Designing a nanobody against Pcc1

The target is the transcription factor Pcc1 from Caldivirga, or possibly one domain of it.

Target sequence: MTSRVSDSEPIEVSIRLRLSEDNEVVYRVFKVMEPEFKFKRGMVSTYLSNGDVVVVIKASDINSARSLINGVLKHIYLILSLQSGN

Starting nanobody, numbered sequentially along the chain: DVQLVESGGGLVQPGGSLRLSCAASGFTSSFYIVGWFRQAPGKEREFIGAILWVGSSAYYAISERGRFTISRDNSKNTLYLQMNSLRPEDTAVYYCAAVRLGSLRYKYSDGYDYWGQGTLVTVSS

The predicted pose of the binder on its target:
Amino acid sequence: MTSRVSDSEPIEVSIRLRLSEDNEVVYRVFKVMEPEFKFKRGMVSTYLSNGDVVVVIKASDINSARSLINGVLKHIYLILSLQSGN
Amino acid sequence: DVQLVESGGGLVQPGGSLRLSCAASGFTSSFYIVGWFRQAPGKEREFIGAILWVGSSAYYAISERGRFTISRDNSKNTLYLQMNSLRPEDTAVYYCAAVRLGSLRYKYSDGYDYWGQGTLVTVSS
């Protein structure tokens, strides 16, 4: 069952990544992943801004925001680790 | 259901090259980490490298063994392992493996949910 996503989400978090050469892969992964995050009472939107990747999290409450932030950071870590061979 | 089938193994002389293939099927709209492992007789499975498998795009982790290169044909569901300057100690069964993106244990065999049957590479003169 889909939780109601508020037309006016009171919590917004932006994560800006300034990467020298991994911007494209992070952007592409997150664009495809955006639907996966909507099941957590919020949404994730991704765009490029002056070559930076910006991931915007909108959530109806602090618990949902925390969950989405953690999910976004986990996936950033995984993508960057694979790109560096770590 | 995810299925992985390795091919391209065989007998090769030291200093030679070989390209292994991993045919993947059953990937849905989800994302995967797809990796190569090998297991020499009497040893644990050893991580070689992995890539992201995202839609029609793939991004490479460089192989932890500099003689080995991992790639994907974007028009096919096939992962490749190019092995150059082969040595007798590269003799092993080579496996491809997959797990949904989200696993933090992509360098370890227990971090993967799907495995191929393996393909044997023998490096001997």

Every structure and binding outcome here is a computed prediction, not a measurement.

Is the V54L/Y106W variant predicted to be a stronger binder than the starting design? Yes, stronger. The starting nanobody has no dependable placement on the target, whereas this candidate settles into one. Its W106, in CDR3, rests against target S81 and L82, while its L54, in CDR2, only grazes target R28. The larger side chains may bury more nonpolar surface, but this comparison cannot divide the credit between them. The candidate becomes the incumbent, the best design so far, on which the next replacement is made.

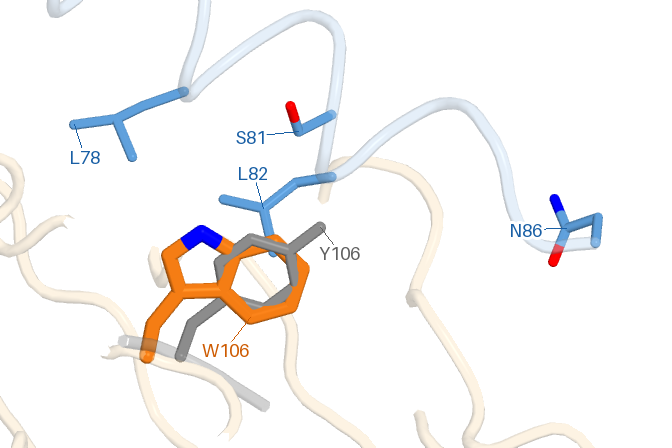
Y106W is shown with the old side chain in gray, the new one in orange, and target L78, S81, L82 and N86 in blue. In every panel, a dashed line is a polar contact in that particular model; the text goes by what most predictions agree on, which may be fewer bonds.

Does S103W leave the nanobody binding the target better or worse than the incumbent? Worse, by prediction. Binder S103, in CDR3, only brushes target L78, and with tryptophan there the complex cannot be modelled with confidence. So faint a contact does not explain the loss, though the loop may accommodate a bulky ring poorly. Serine stays.

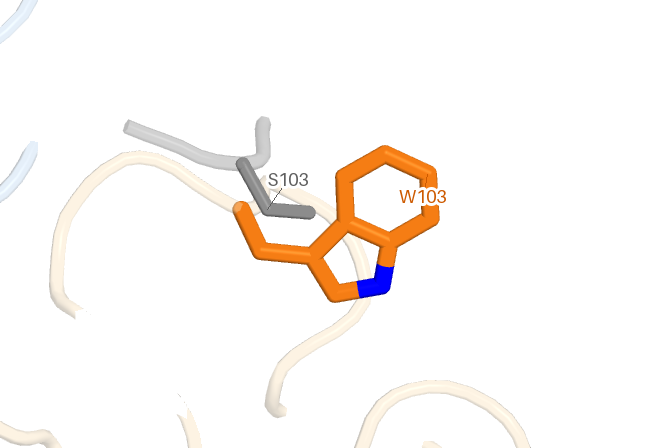
S103W is shown with no target residue near enough to draw.

Is R100V/G102D likely to be harmful to binding? Yes, it is predicted to be very harmful. In the incumbent's CDR3, R100 forms a salt bridge with target E36, and G102 makes a backbone hydrogen bond to target K74. The candidate has no reliable placement. Valine cannot pair with a carboxylate, and aspartate may disfavor a backbone shape that glycine allows. Either could be responsible, and both are dropped.

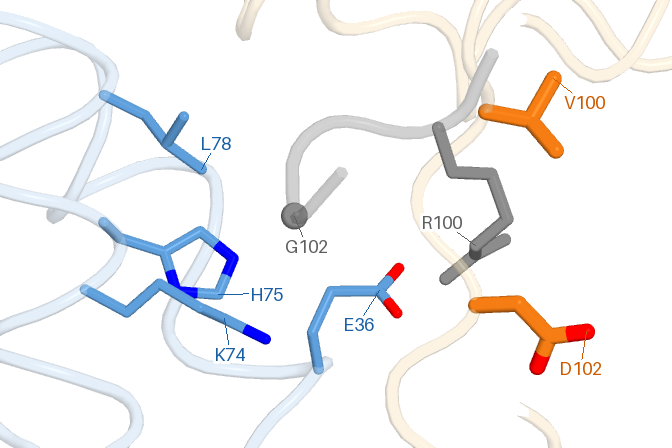
R100V/G102D is laid onto the incumbent's pose, beside target E36, K74, H75 and L78.

Is the W106I variant a stronger binder? No, it is predicted to be far weaker. Binder W106 lies against target S81 and L82, and with isoleucine no clear binding arrangement emerges. Isoleucine is also hydrophobic, so this site probably depends on the reach and broad, flat face of the indole ring. The incumbent keeps its tryptophan.

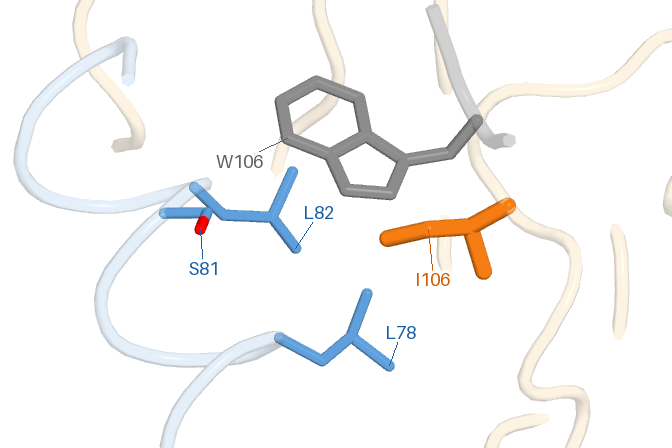
W106I is shown near target L78, S81 and L82.

Does A50Y/S56A leave predicted binding better or worse than the incumbent's? Worse. In the binder's CDR2, A50 makes glancing contact with target L82, and S56 hydrogen bonds to target Q83. After the replacements, the nanobody's position is uncertain. Tyrosine may crowd a space suited to a methyl group, and alanine lacks serine's hydroxyl, but these effects cannot be separated. Neither replacement is kept.

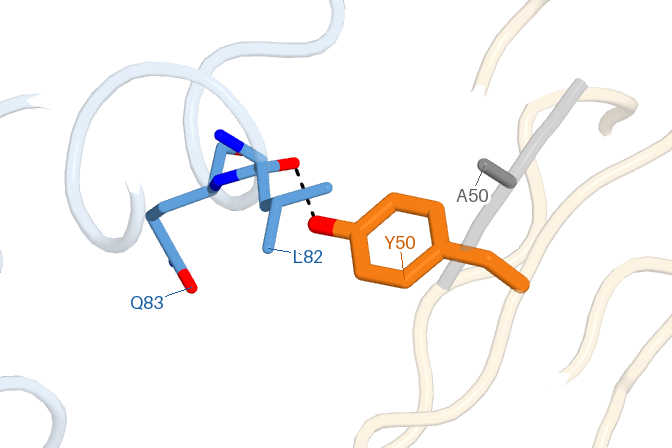
A50Y is shown near target L82 and Q83.

Is S56N/S103F likely to harm binding? Yes, likely harmful. The incumbent's S56 hydrogen bonds to target Q83 and its S103 skims target L78, while the candidate yields no trustworthy complex. Asparagine can form hydrogen bonds, though with a different reach and geometry, and phenylalanine again puts a large ring at binder position 103. That echoes S103W without showing which replacement is at fault. The incumbent stands.

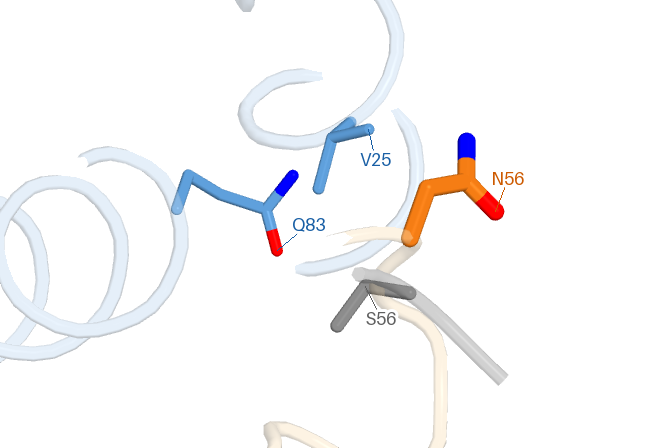
S56N is shown near target V25 and Q83.

Is the S57N variant a stronger binder? No, it is predicted to bind about as well. Binder S57, in CDR2, hydrogen bonds to target N86, while N57 bonds to the backbone of target Q83 instead. Trading one neutral polar contact for another appears to gain nothing, so the replacement is not adopted.

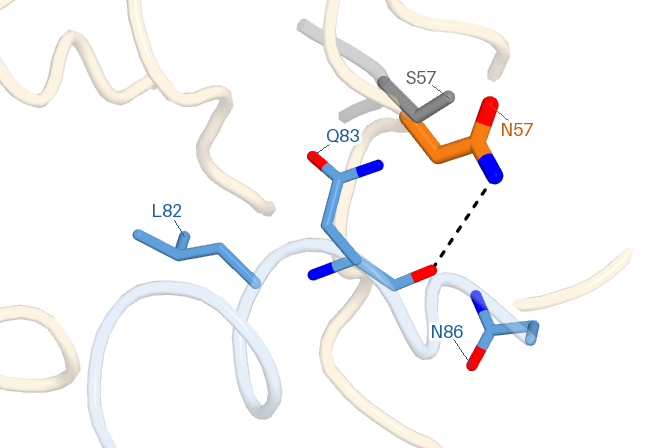
S57N is shown near target L82, Q83 and N86.

Does W106V leave the nanobody binding better or worse than the incumbent? Far worse, in the prediction. Binder W106 covers target S81 and L82, but with valine the nanobody finds no convincing seat. As with isoleucine, a short, branched side chain seems unable to stand in for the large ring. W106 remains.

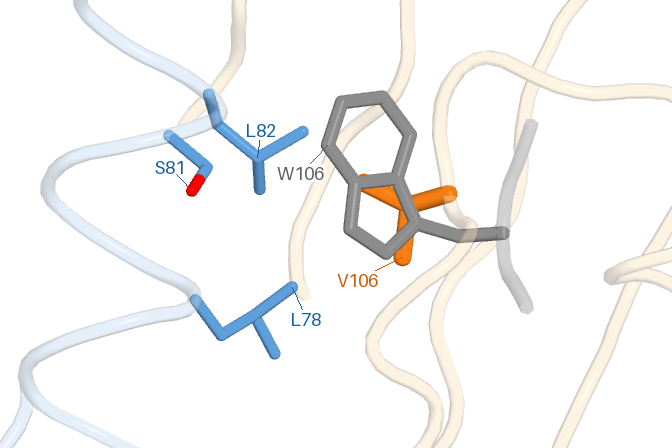
W106V is shown near target L78, S81 and L82.

Is S57K likely to be harmful to binding? No, it is predicted to be beneficial. Binder position 57 gives up its hydrogen bond to target N86 for a salt bridge with target E21 and packing against target Q83. Lysine's length and positive charge plausibly let it reach an acidic loop that serine and asparagine do not engage. Elsewhere, binder R65 gains hydrogen bonds to target N86 and the backbone of target G85, while binder S30 loses its bond to target E36. This candidate becomes the incumbent.

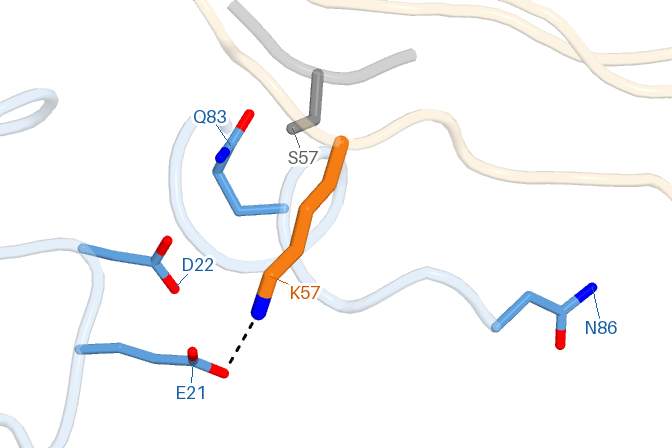
S57K is shown near target E21, D22, Q83 and N86.

Is the S103N variant a stronger binder? No, its computed binding is about the same. Binder N103, like the serine before it, hardly meets target L78, and binder R65 loses its hydrogen bond to target N86 at no evident cost. Position 103 seems to tolerate a modest polar side chain while contributing little itself. The incumbent is unchanged.

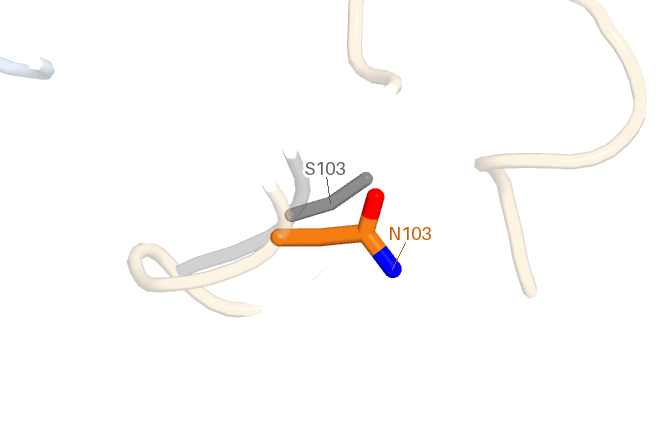
S103N is shown with no target residue within drawing distance.

Does L52V/A58T leave predicted binding better or worse than the incumbent's? Much worse. In CDR2, binder L52 sits against target I79 and L82, and binder A58 lightly touches target L82 and G85. The candidate cannot be placed reliably. Valine may be too short to fill leucine's hydrophobic site, or threonine may crowd its neighbors, and the pair does not distinguish these possibilities. Both are discarded.

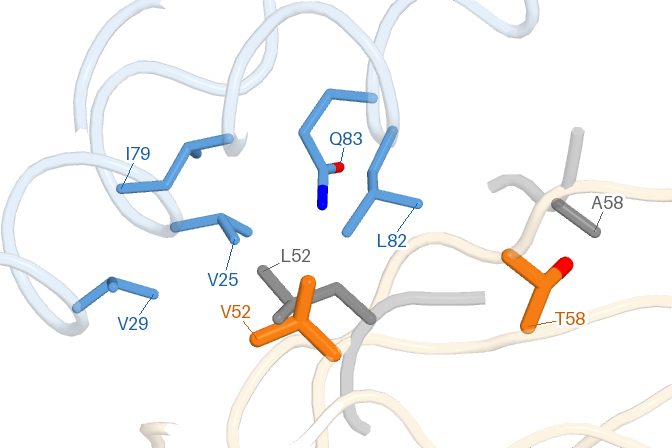
L52V/A58T is shown near target V25, V29, I79, L82 and Q83.

Is S56T likely to harm binding? No, it is expected to help. In the current incumbent, S56 is only marginally in contact with target Q83. Binder T56 hydrogen bonds to that residue through both side chain and backbone, and nestles against target V25. Threonine keeps the hydroxyl and adds a methyl group, which may suit this meeting of polar and nonpolar surfaces. Binder K57 also gains a backbone hydrogen bond to target Q83, while binder R65 loses its bonds to target G85 and N86. S56T is carried forward.

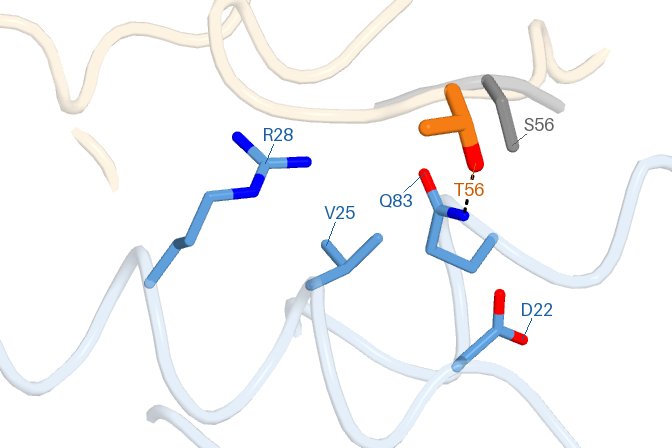
S56T is shown near target D22, V25, R28 and Q83.

Is the F31V variant predicted to be a stronger binder? Yes, stronger. Binder F31, in CDR1, lies against target V32, M33 and E36, whereas V31 contacts target V29, V32 and M33, an entirely nonpolar set. Binder S30 also regains its hydrogen bond to target E36. The smaller side chain may fit this helix more snugly and leave the glutamate free for a polar partner. The candidate takes over as incumbent.

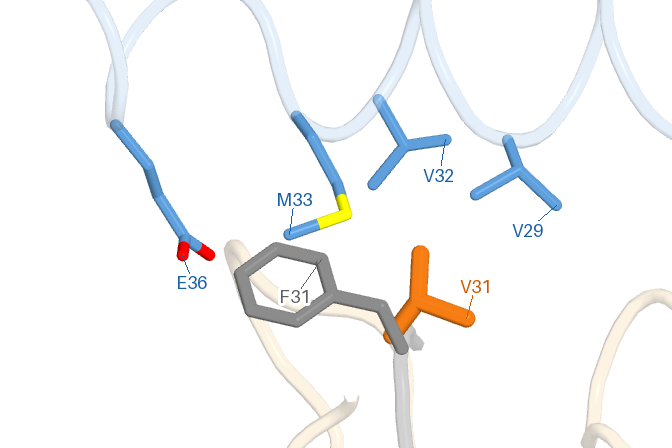
F31V is shown near target V29, V32, M33 and E36.

Does L52D leave the nanobody binding better or worse than the incumbent? Far worse, as modelled. Binder L52 presses against target I79 and L82, and with aspartate no credible complex is found. Burying a carboxylate against these side chains would strip away its water without offering a compensating partner, which probably explains the loss. Leucine is retained.

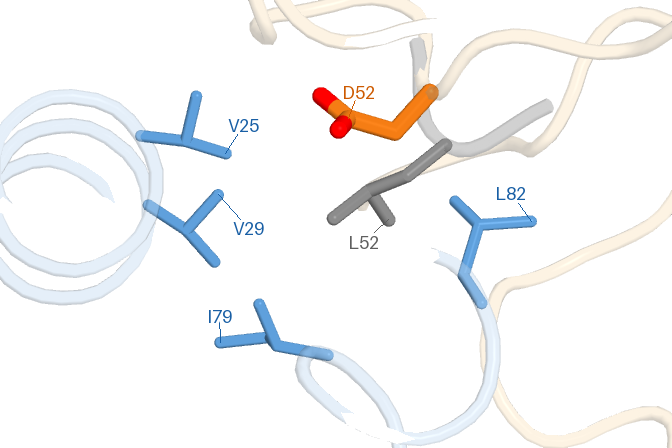
L52D is shown near target V25, V29, I79 and L82.

Is Y59S likely to be harmful to binding? No, likely neutral. Binder Y59, in CDR2, leans on target N86. Serine there contacts target L82 and G85 and hydrogen bonds to the backbone of target N86. These new contacts at the target's chain end seem to offset the missing ring. With no predicted gain, the incumbent keeps Y59.

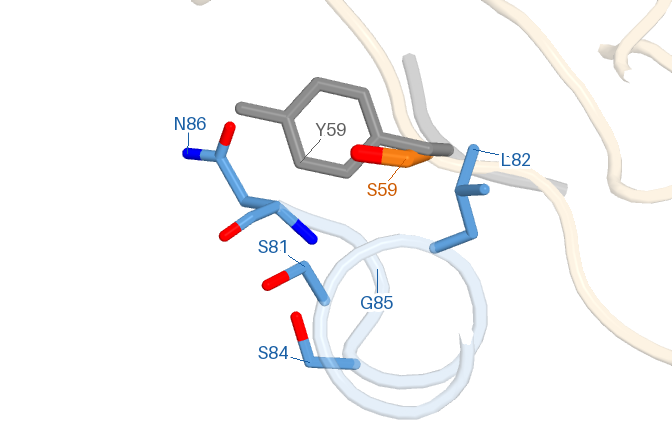
Y59S is shown near target S81, L82, S84, G85 and N86.

Is the K57R variant a stronger binder? No, it is expected to bind about as well. The incumbent's K57 now forms salt bridges with target E21 and D22, along with packing and a backbone hydrogen bond at target Q83. Arginine keeps the salt bridges and hydrogen bonds to the backbone of target Q83. A positive charge on a long side chain appears to matter more than which group carries it. Lysine stays.

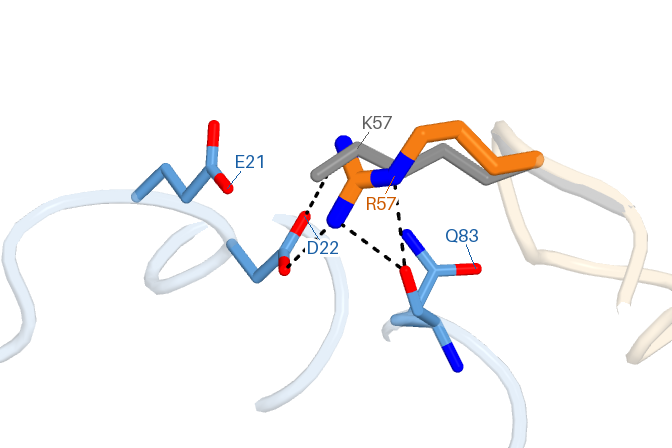
K57R is shown near target E21, D22 and Q83.

Does L54V leave predicted binding better or worse than the incumbent's? Worse. This return to the starting residue keeps the backbone hydrogen bond to target R28 but loses the packing that binder L54 now makes against target V29 and V32. Binder T56 also loses its backbone hydrogen bond to target Q83, although binder Y59 gains contact with target L82. Tested alone, leucine shows its worth in this design, probably because its extra length reaches the hydrophobic face of the helix. L54 is kept.

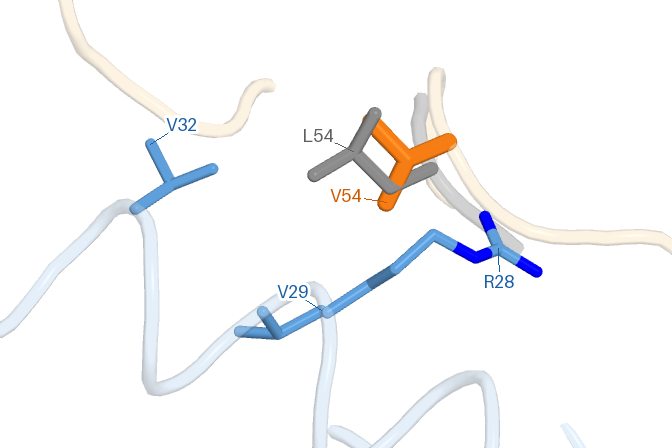
L54V is shown near target R28, V29 and V32.

Is L104F likely to harm binding? No, it is predicted to be neutral. Binder L104, in CDR3, rests on target Y77 and L78, and phenylalanine keeps these contacts while also reaching target K74. Either hydrophobic side chain seems to cover this patch adequately, and the added contact brings no clear benefit. The incumbent holds.

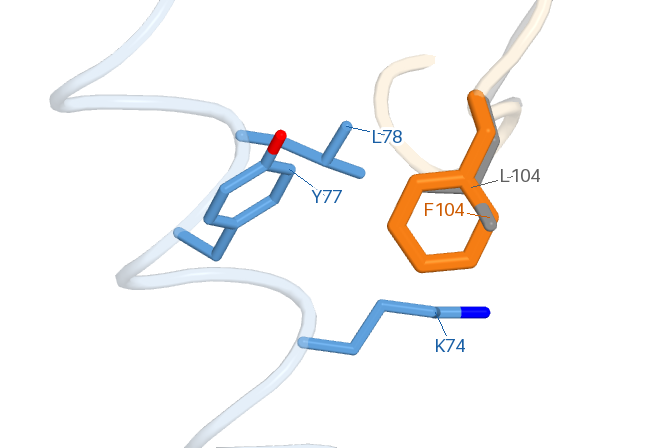
L104F is shown near target K74, Y77 and L78.

The best design overall carries F31V/V54L/S56T/S57K/Y106W. It is predicted to bind far better than the starting nanobody, and its interface is modelled with confidence.

Final sequence: DVQLVESGGGLVQPGGSLRLSCAASGFTSSVYIVGWFRQAPGKEREFIGAILWLGTKAYYAISERGRFTISRDNSKNTLYLQMNSLRPEDTAVYYCAAVRLGSLRWKYSDGYDYWGQGTLVTVSS

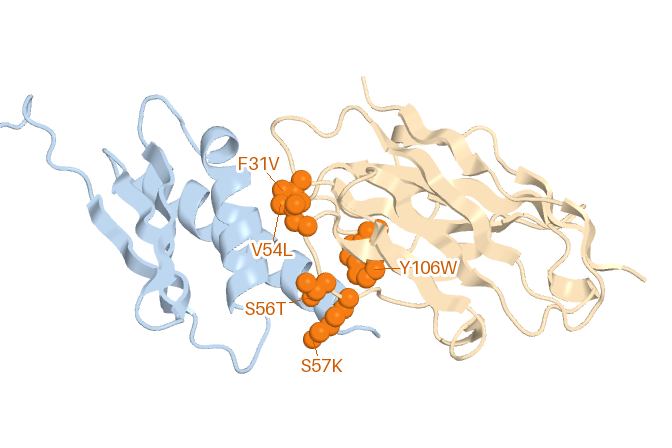
The whole final complex is shown with the target in pale blue, the binder in pale orange, and the side chains that differ from the start as orange spheres.

The predictions favor a binder that covers the nonpolar faces of the target's helices with side chains of suitable size. Binder W106 lies on target S81 and L82, and binder L52 on target I79 and L82. Around target V29 and V32, leucine is favored over valine at binder position 54, yet valine is favored over phenylalanine at position 31, so fit seems to count for more than bulk. Binder position 104 accepts leucine or phenylalanine against target Y77 and L78. Binder I33 and L101 add to the modelled hydrophobic contact, though neither is varied here.

Around this core, the predictions favor lysine or arginine at binder position 57, facing target E21 and D22, and threonine at position 56, bonded to target Q83. Binder S30 hydrogen bonds to target E36, and the backbone of binder G102 to target K74. There is some freedom at binder position 59, which takes tyrosine or serine, and at 103, which takes serine or asparagine.

On the binder, the predictions disfavor a smaller aliphatic residue at 106, aspartate at 52 and tryptophan at 103. They also disfavor R100V/G102D, L52V/A58T, A50Y/S56A and S56N/S103F, the first two strongly, although these replacements are judged only in pairs.